Side-chain changes in an antibody Fv modelled against a DUF6922 protein

The target was a DUF6922 domain-containing protein from Chloroflexota, possibly a single domain of the full protein. Its site was mostly helical, with aromatic and aliphatic side chains lying among acidic and basic ones.

Target sequence: MDTHLPESAYKYFWDINPAELDVAAHPRYVIERLLEYGDFPELRWLFARFSREEIVGALKRSRTLTLRSANFWSQIFDVSHRQVKCLSKRFQQTQNRIWQR

Starting Fv: VH: EVQLQESGPSLVKPSQTLSLTCSVTGDSITSQHYSWIRKFPGNKLEYMGYINFRGRIHYHPSLKSRISITRDTSKNQHYLQLSSVTTEDTATYYCANIHSGYWGEGTLVTVSA VL: DIVLTQSPATLSVTPGDSVSLSCRASQSVLFFFHWYQQKSHESPRLLIKYATRRESGIPSRFSGSGSGTDFTLSINSVETEDFGMYFCQQMADYPLTFGGGTKLEIK

The predicted pose of the binder on its target:
């Protein structure tokens, strides 16, 4: 089971040294980043490395996915918007206040 | 409702550059991935390339030396340019959403002297 | 490249028959797989998205099954408007690829 990112994904992890990231220790961070920014090759790796349950769980709990990405992946996984934190009305209202400051 | 419409010349001479526009209404082109696809005589479909909602572009390797895909987010349009065309580039050209599976009506482009 | 092989190339049937169309991928495409219908002089029409999910507005006689490398489109009781070309597509890896198509025609 891979413990390191594929090199093609490194460009999406600008805030760390991606060669040193332990994927097993930070699954939610890796999943969220690749759902937001990954192209087909990185997404294929993501879906091979993590279970559907792990990926959907990260989608549902995410506080950092954009609305567009959360909506897109909810359609892909056939997950109700009500189950996805980023798509809830309450979360969006809170984020709007924070970012508008 | 999202609608895609291809436009451009229907006849292009060999060695010229084919230029097409995909106009999108009903959604922002920054919300989805878009692709250019062509259908040859004989019903063969070929992916040409795509542009993701962040503007990142990928080309089919066989076309990489002569294809360009660009966009203008203020006009909500994608553009295809294919240089050095031959009669083998005669096809119906489509723009499409990759994941939603919505396609434009297509435009037939004939490459003929 | 991931090669998609559709079979049969042509399928001749009488309205009312039930049919299955096959698409095989040379490598796993997981569920990143669509089925399209294309009639003469029309754009491709999405039938089944992500291997098994029927698109809104598509008649229930259409269904998709399979995952990974082996995919099937089933049409229960073919109607006259169903004749035309059927294509599979994968979007699991670059370049994106299409199958060669199955022509569904009247016997």
């Amino acid at each position: 089971m891979d413990t390191h990112l594929p090199e093609s994904a490194y460009k999406y992890f600008w805030d760390i040294n991606p060669a040193e990231l332990d994927v097993a220790a930070h699954p939610r961070y890796v999943i969220e980043r690749l759902l937001e920014y990954g192209d087909f090759p990185e997404l294929r790796w993501l879906f091979a490395r993590f279970s559907r349950e792990e990926i959907v769980g990260a989608l549902k709990r995410s506080r950092t996915l954009t609305l567009r990405s959360a909506n897109f992946w909810s359609q892909i996984f056939d997950v109700s918007h009500r189950q996805v934190k980023c798509l809830s009305k309450r979360f969006q209202q809170t984020q709007n206040r924070i970012w508008q400051r | 409702e999202v609608q895609l419409q291809e436009s451009g010349p229907s006849l292009v001479k060999p060695s010229q550059t084919l230029s097409l526009t995909c106009s999108v209404t009903g959604d922002s082109i920054t919300s989805q991935h878009y692709s250019w696809i062509r259908k040859f005589p004989g019903n063969k479909l070929e992916y040409m390339g795509y542009i993701n909602f962040r503007g990142r572009i990928h080309y089919h390797p066989s076309l990489k030396s002569r294809i360009s895909i660009t966009r203008d987010t203020s006009k909500n349009q994608h553009y295809l340019q294919l240089s050095s065309v031959t009669t083998e580039d005669t096809a119906t050209y489509y723009c499409a959403n990759i994941h939603s599976g919505y396609w434009g009506e297509g435009t037939l482009v004939t490459v003929s002297a | 490249d991931i090669v998609l092989t559709q079979s049969p190339a042509t399928l001749s049937v009488t309205p009312g028959d039930s049919v299955s169309l096959s698409c095989r991928a040379s490598q796993s495409v997981l569920f990143f797989f669509h089925w399209y219908q294309q009639k003469s002089h029309e754009s491709p029409r999405l039938l089944i998205k992500y291997a098994t999910r029927r698109e809104s507005g598509i008649p229930s006689r259409f269904s998709g099954s399979g995952s990974g490398t082996d995919f099937t489109l089933s049409i229960n009781s073919v109607e006259t408007e169903d004749f035309g070309m059927y294509f599979c597509q994968q979007m699991a890896d670059y370049p994106l690829t299409f199958g060669g198509g199955t022509k569904l025609e009247i016997k």

Binder residues are marked HC (heavy chain) or LC (light chain), and unmarked residues belong to the target. Numbering is sequential along each chain rather than by an antibody scheme. All structures and outcomes were computed, without experimental confirmation. Each design was built on and compared with the reference, the best design up to that point, initially the starting Fv.

1. HC Tyr50→Ala/HC Asn52→Pro/LC Phe31→Leu seemed to leave predicted affinity lower. In CDR-H2, HC Tyr50 had hydrogen-bonded to Asp39 and packed against Phe40; neither new HC residue made steady contact. LC Leu31 lost Phe47, and HC Arg56 lost its bonds to Tyr12 and Asp39. These combined losses probably explained the decline.

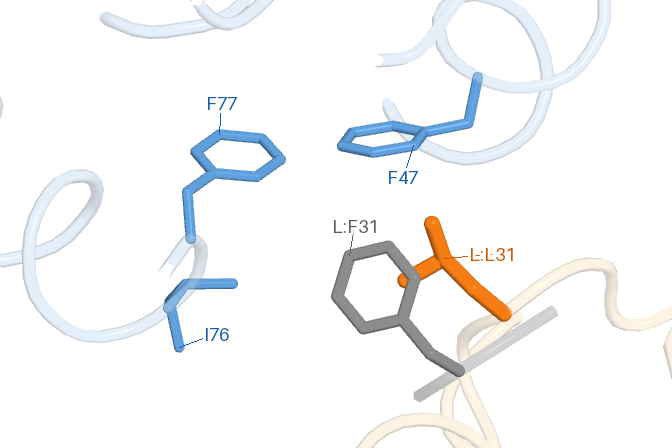
LC Phe31→Leu near target Phe47, Ile76 and Phe77, with the old side chain gray, the new one orange and target residues blue. These views use one predicted model apiece and draw its polar contacts as dashes; some don't hold up in repeat predictions, and the text doesn't count them.

2. The predicted affinity conferred by LC Tyr50→Gln/LC Ala92→Leu roughly equalled that of the reference. LC Gln50, in CDR-L2, replaced packing on Ile76 with a hydrogen bond to its backbone, while LC Leu92 settled against Arg44. Gains and losses elsewhere apparently balanced.

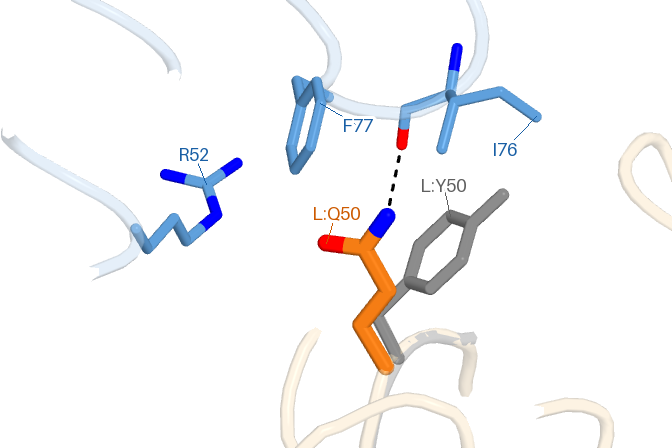
LC Tyr50→Gln near target Arg52, Ile76 and Phe77, with the old binder superposed on the new pose.

3. LC Gln27→Asp/LC Tyr50→Leu kept computed affinity essentially unchanged. LC Asp27, in CDR-L1, turned a glancing contact with Arg44 into a salt bridge, and LC Leu50 packed against Phe77 instead of Ile76. Exposed salt bridges often contribute little, which may have applied here.

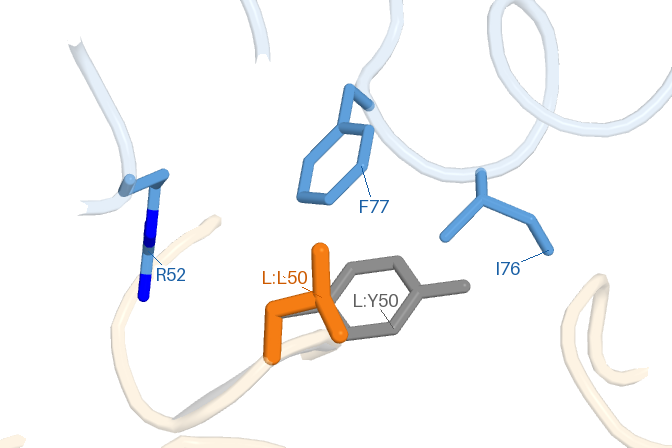
LC Tyr50→Leu near target Arg52, Ile76 and Phe77, with the old binder superposed on the new pose.

4. The affinity of HC Ser31→Tyr/LC Asp93→Tyr was estimated to be close to that of the reference. HC Tyr31, in CDR-H1, reached Arg68, which serine had not held, and LC Tyr93, in CDR-L3, lay against Arg44. Covering these flexible arginines brought no evident benefit.

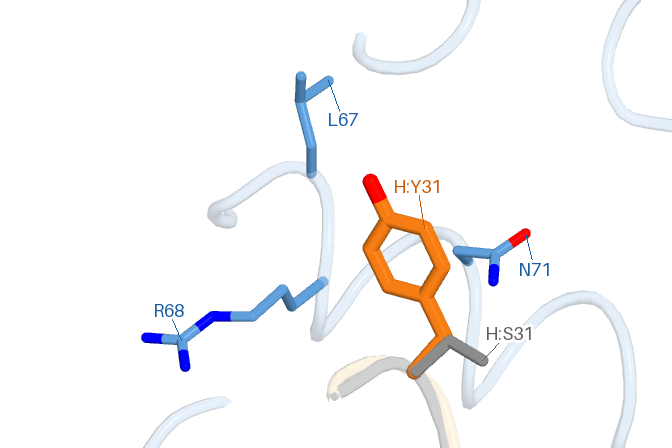
HC Ser31→Tyr near target Leu67, Arg68 and Asn71, with the old binder superposed on the new pose.

5. HC Thr30→Val/LC Phe31→Trp/LC Leu96→Pro was classed as lowering predicted affinity. The backbone hydrogen bond from HC position 30 to Arg68 disappeared, and LC Trp31 left Phe47 for Arg52 and Phe77. LC Pro96 still met Phe40. Lost contacts with Asp39, Phe72 and Ile76 suggested a wider disturbance.

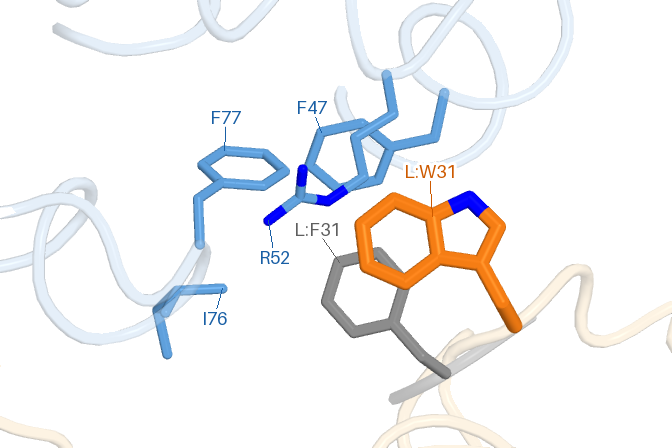
LC Phe31→Trp near target Phe47, Arg52, Ile76 and Phe77.

6. According to the prediction, HC Thr30→Lys/HC Arg56→Glu/LC Asp93→Ser bound worse than the reference. HC Arg56, in CDR-H2, had formed a salt bridge with Asp39 and a hydrogen bond with Tyr12. Glutamate lost both and placed negative charge beside Asp39, the likeliest cause, since the other changed positions kept similar contacts with Arg68 and Arg44.

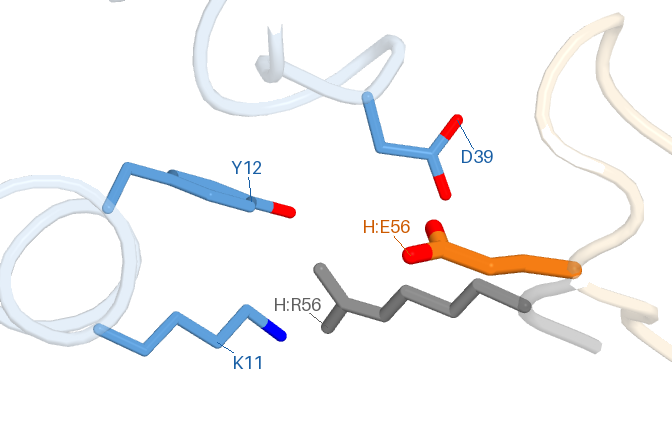
HC Arg56→Glu near target Lys11, Tyr12 and Asp39.

7. LC Phe31→Val/LC Ala92→Tyr appeared to leave predicted affinity far lower. LC Phe31 had rested on Phe47, and LC Ala92 had only grazed Phe40 and Arg44. No reliable complex emerged, so lost packing and added crowding could not be distinguished as causes.

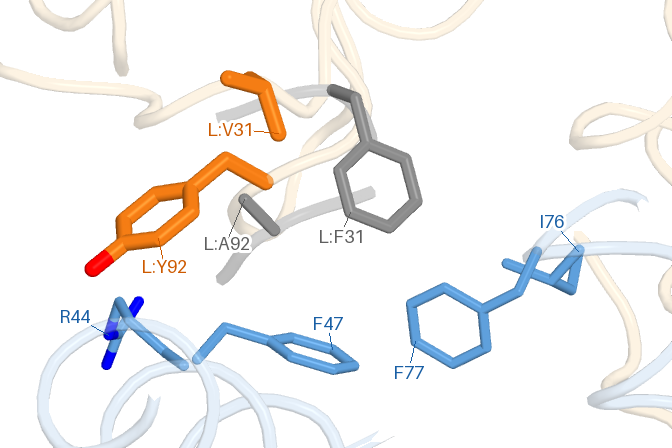
LC Ala92→Tyr and LC Phe31→Val near target Arg44, Phe47, Ile76 and Phe77.

8. The computed affinity conferred by HC Ser31→Asn/LC Phe32→Leu approximately matched that of the reference. HC Asn31 only brushed Arg68 and Phe72. LC Leu32, in CDR-L1, preserved the packing on Phe47, suggesting that an aliphatic side chain could stand in for the ring.

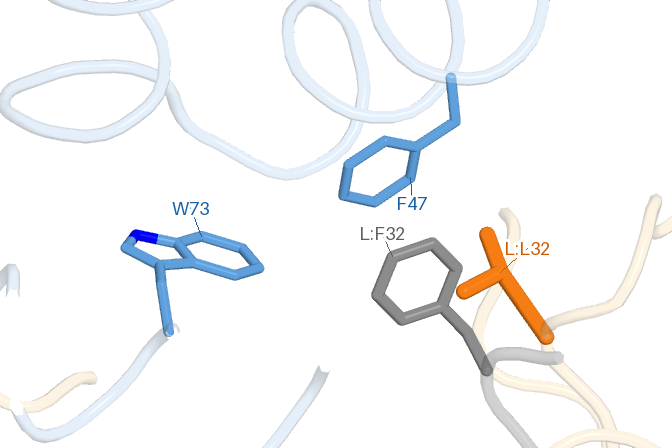
LC Phe32→Leu near target Phe47 and Trp73.

9. LC Leu30→Tyr/LC Asp93→His/LC Leu96→Val sharply reduced predicted affinity. The original leucines had packed against Phe47 and Phe40, respectively, while LC Asp93 lay at the margin. Resizing both hydrophobic contacts may have spoiled the fit, but the pose was too uncertain to show this.

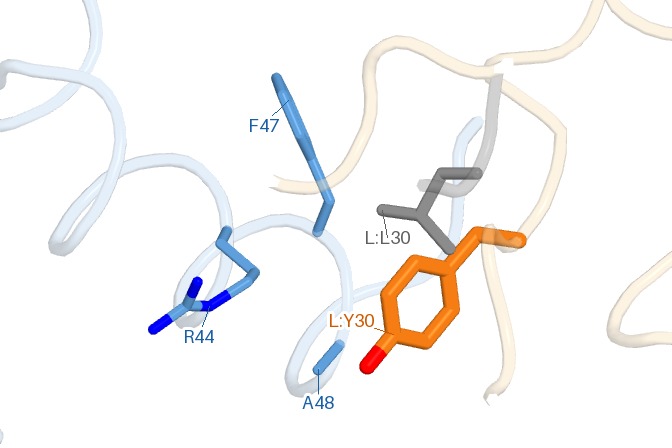
LC Leu30→Tyr near target Arg44, Phe47 and Ala48.

10. The affinity of HC Arg54→Pro/HC His58→Asn/LC Met91→Val was estimated to be below that of the reference. CDR-H2 lost hydrogen bonds from HC Arg54 to the Glu36 and Tyr37 backbone and from HC His58 to Asp39, along with the HC Arg56 salt bridge. The shorter LC Val91 scarcely reached Phe40. Together, these losses probably loosened the hold around Asp39 and Phe40.

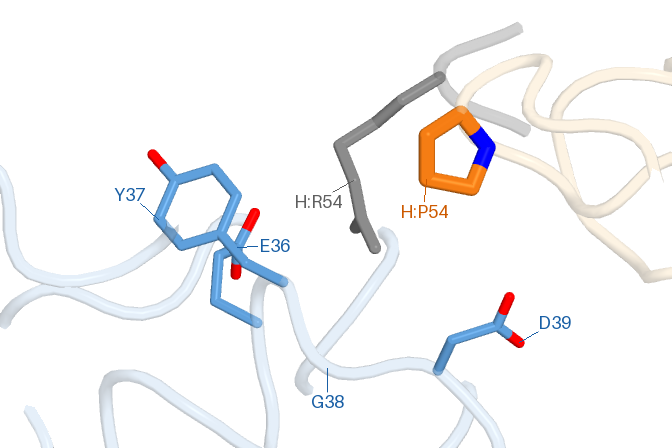
HC Arg54→Pro near target Glu36, Tyr37, Gly38 and Asp39.

11. HC Tyr50→His/HC Arg54→Leu/HC Ile98→Met was classed as preserving predicted affinity. HC His50 kept a ring against Phe40 but lost the Asp39 hydrogen bond, and HC position 98 remained out of contact. HC Leu54 gave up the arginine's backbone bonds, which therefore seemed dispensable, perhaps because HC Arg56 now bonded to the Tyr37 backbone.

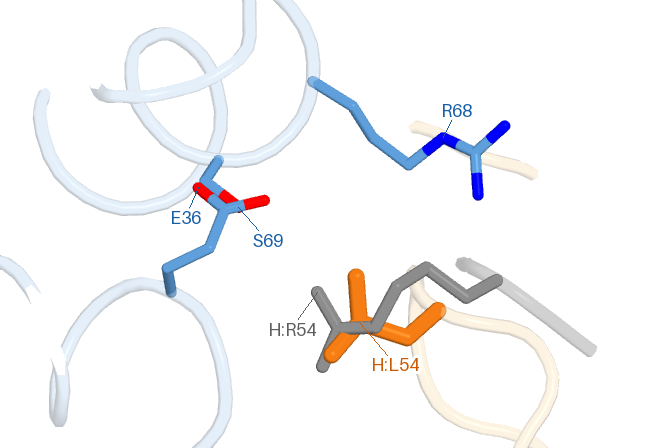
HC Arg54→Leu near target Glu36, Arg68 and Ser69, with the old binder superposed on the new pose.

12. According to the prediction, HC Phe53→Asn/LC Met91→Gly/LC Tyr94→Val bound far worse than the reference. HC Phe53 had only skimmed Ser69, but both CDR-L3 residues had covered Phe40, with LC Tyr94 also meeting Asp39 and Pro41. Removing this cover was a plausible cause, although no dependable pose was obtained.

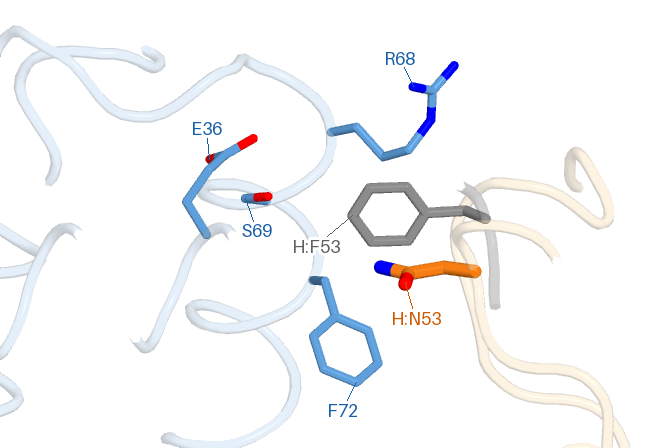
HC Phe53→Asn near target Glu36, Arg68, Ser69 and Phe72.

13. HC His33→Trp/HC Arg54→Asn seemed to leave predicted affinity higher. HC His33, in CDR-H1, had made no steady contact, whereas the larger indole packed against Asp39, Phe40, Leu43 and Phe72, probably filling a largely hydrophobic gap. HC Asn54 hydrogen-bonded to the Glu36 backbone and to Arg68, while HC Arg56 lost its salt bridge. Neither change was tested alone; both were carried forward in the new reference.

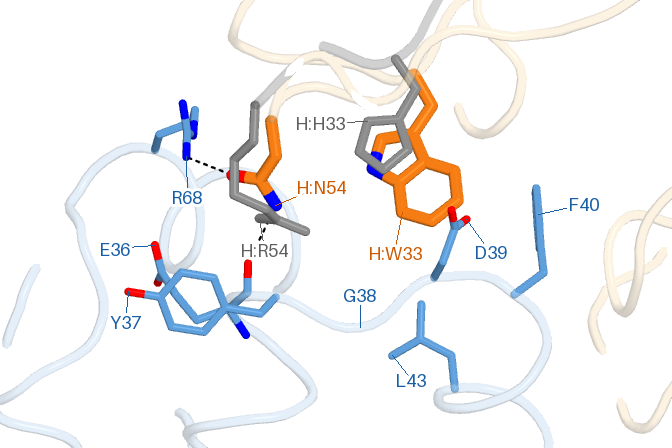
HC Arg54→Asn and HC His33→Trp near target Glu36, Tyr37, Gly38, Asp39, Phe40, Leu43 and Arg68.

14. The predicted affinity conferred by HC Ser31→Asn/HC His99→Phe/LC Phe31→Tyr far exceeded that of the reference. In CDR-H3, HC His99 had contacted Phe72 and Ile76; phenylalanine also reached Phe40, and its nonpolar ring plausibly suited this cluster better. LC Tyr31 shifted from Phe47 to Phe77, HC Asn31 packed against Arg68, and HC Asn52 gained a hydrogen bond to Asp39. Individual contributions were unresolved, and all three changes entered the new reference.

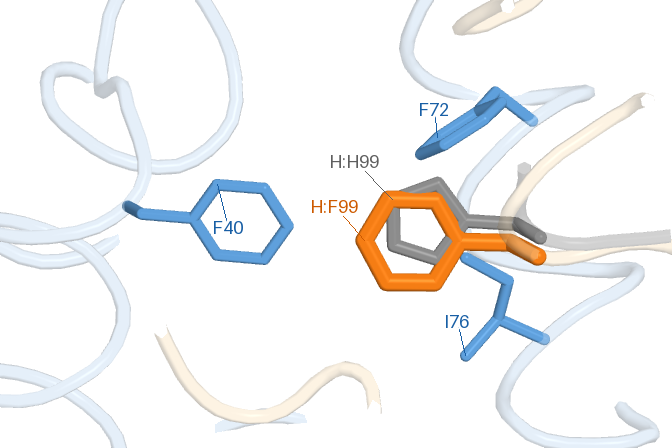
HC His99→Phe near target Phe40, Phe72 and Ile76.

15. HC Gln32→Ala/HC Phe53→Met left computed affinity about where it was. HC Ala32 largely withdrew from Phe72. HC Met53, in CDR-H2, retained the ring's packing on Arg68 and Phe72 and added a backbone hydrogen bond to Arg68, suggesting that a flexible hydrophobic side chain could serve there.

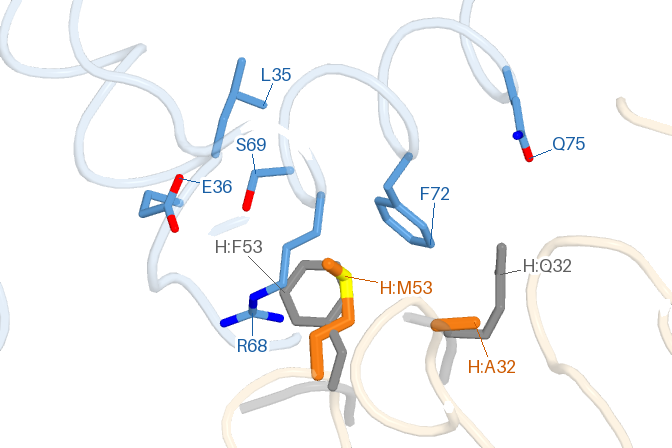
HC Phe53→Met and HC Gln32→Ala near target Leu35, Glu36, Arg68, Ser69, Phe72 and Gln75.

16. The affinity of HC Phe53→Arg/HC Phe99→Leu/LC Arg53→Met was estimated to be far below that of the reference. HC Arg53 formed new hydrogen bonds but brought positive charge close to Arg68. HC Leu99 no longer reached Ile76, and LC Met53, in CDR-L2, lost the arginine's bonds to the Gln75 and Ile76 backbone. HC Trp33 also left Phe72. Repulsion and poorer packing may both have contributed.

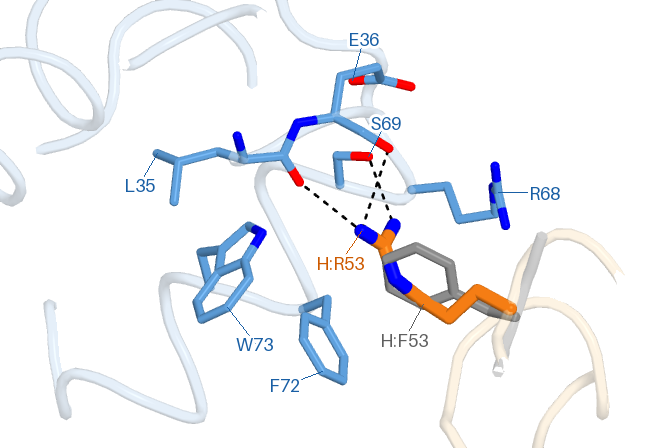
HC Phe53→Arg near target Leu35, Glu36, Arg68, Ser69, Phe72 and Trp73.

17. HC Asn52→Ser/LC Phe32→Leu/LC Arg53→Trp was classed as greatly lowering predicted affinity. HC Ser52 lost Asp39, LC Trp53 traded backbone hydrogen bonds for packing on Arg52, and HC Asn54 lost its bonds to Glu36 and Arg68. LC Leu32 retained Phe47, as in design 8, so the polar losses were the more likely cause.

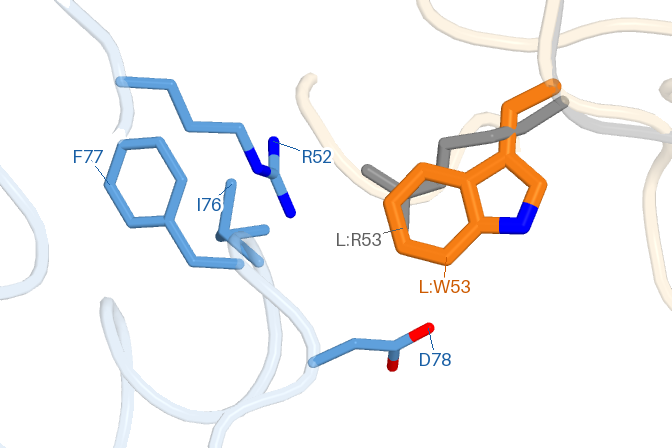
LC Arg53→Trp near target Arg52, Ile76, Phe77 and Asp78, with the old binder superposed on the new pose.

18. According to the prediction, HC Asn52→Arg/LC Tyr50→Arg/LC Tyr94→Asn bound worse than the reference. HC Arg52 hydrogen-bonded to the Tyr37 and Gly38 backbone instead of Asp39. LC Arg50 lost Ile76, and LC Asn94 only grazed Phe40 and Pro41. The new bonds apparently could not offset the lost aromatic packing.

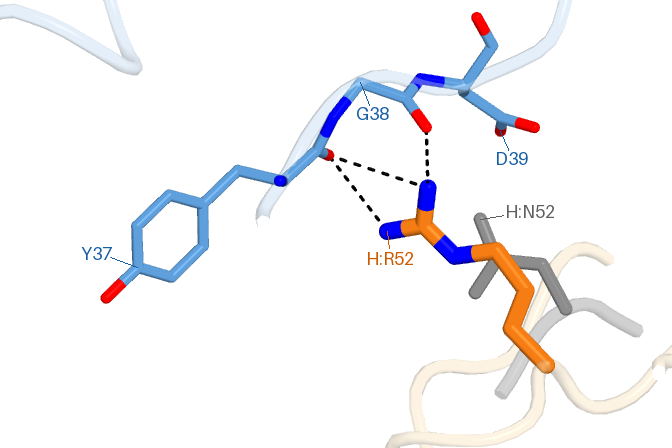
HC Asn52→Arg near target Tyr37, Gly38 and Asp39.

Design 14 was the best overall, with a confidently modelled interface and far higher predicted affinity than the starting Fv. It carried HC Ser31→Asn/HC His33→Trp/HC Arg54→Asn/HC His99→Phe/LC Phe31→Tyr.

Final Fv: VH: EVQLQESGPSLVKPSQTLSLTCSVTGDSITNQWYSWIRKFPGNKLEYMGYINFNGRIHYHPSLKSRISITRDTSKNQHYLQLSSVTTEDTATYYCANIFSGYWGEGTLVTVSA VL: DIVLTQSPATLSVTPGDSVSLSCRASQSVLYFFHWYQQKSHESPRLLIKYATRRESGIPSRFSGSGSGTDFTLSINSVETEDFGMYFCQQMADYPLTFGGGTKLEIK

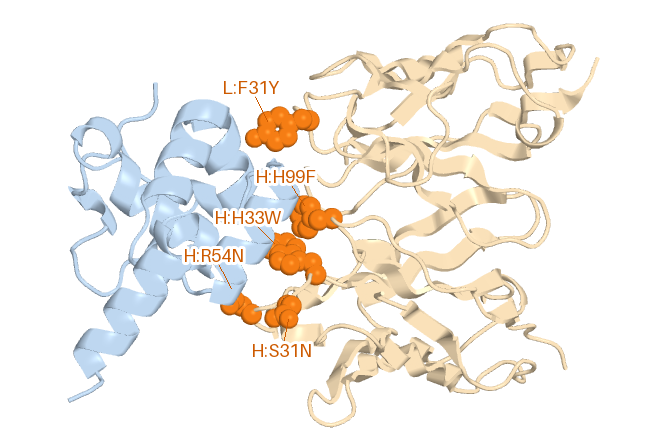
The final complex, with the target pale blue, the binder pale orange and side chains differing from the start as orange spheres.

The predictions favored large hydrophobic side chains over Phe40, Leu43, Phe72 and Ile76, supplied by HC Trp33 and HC Phe99 and flanked by HC Tyr50, LC Tyr94 and LC Leu96. Phe47 and Phe77 were suited by LC Leu30, LC Tyr31 and either Phe or Leu at LC position 32. Polar support came from HC Tyr50, HC Asn52 and HC His58 at Asp39, HC Asn54 at Glu36 and Arg68, HC Arg56 at Tyr12, and LC Arg53 at the Gln75 and Ile76 backbone. Extra contacts with Arg44 brought no clear gain.

The predictions disfavored designs with an acid beside Asp39, arginine at HC position 53 beside Arg68, proline at the interface, small side chains in place of those covering Phe40, or loss of LC Arg53. Because every design combined changes, these preferences remained inferences.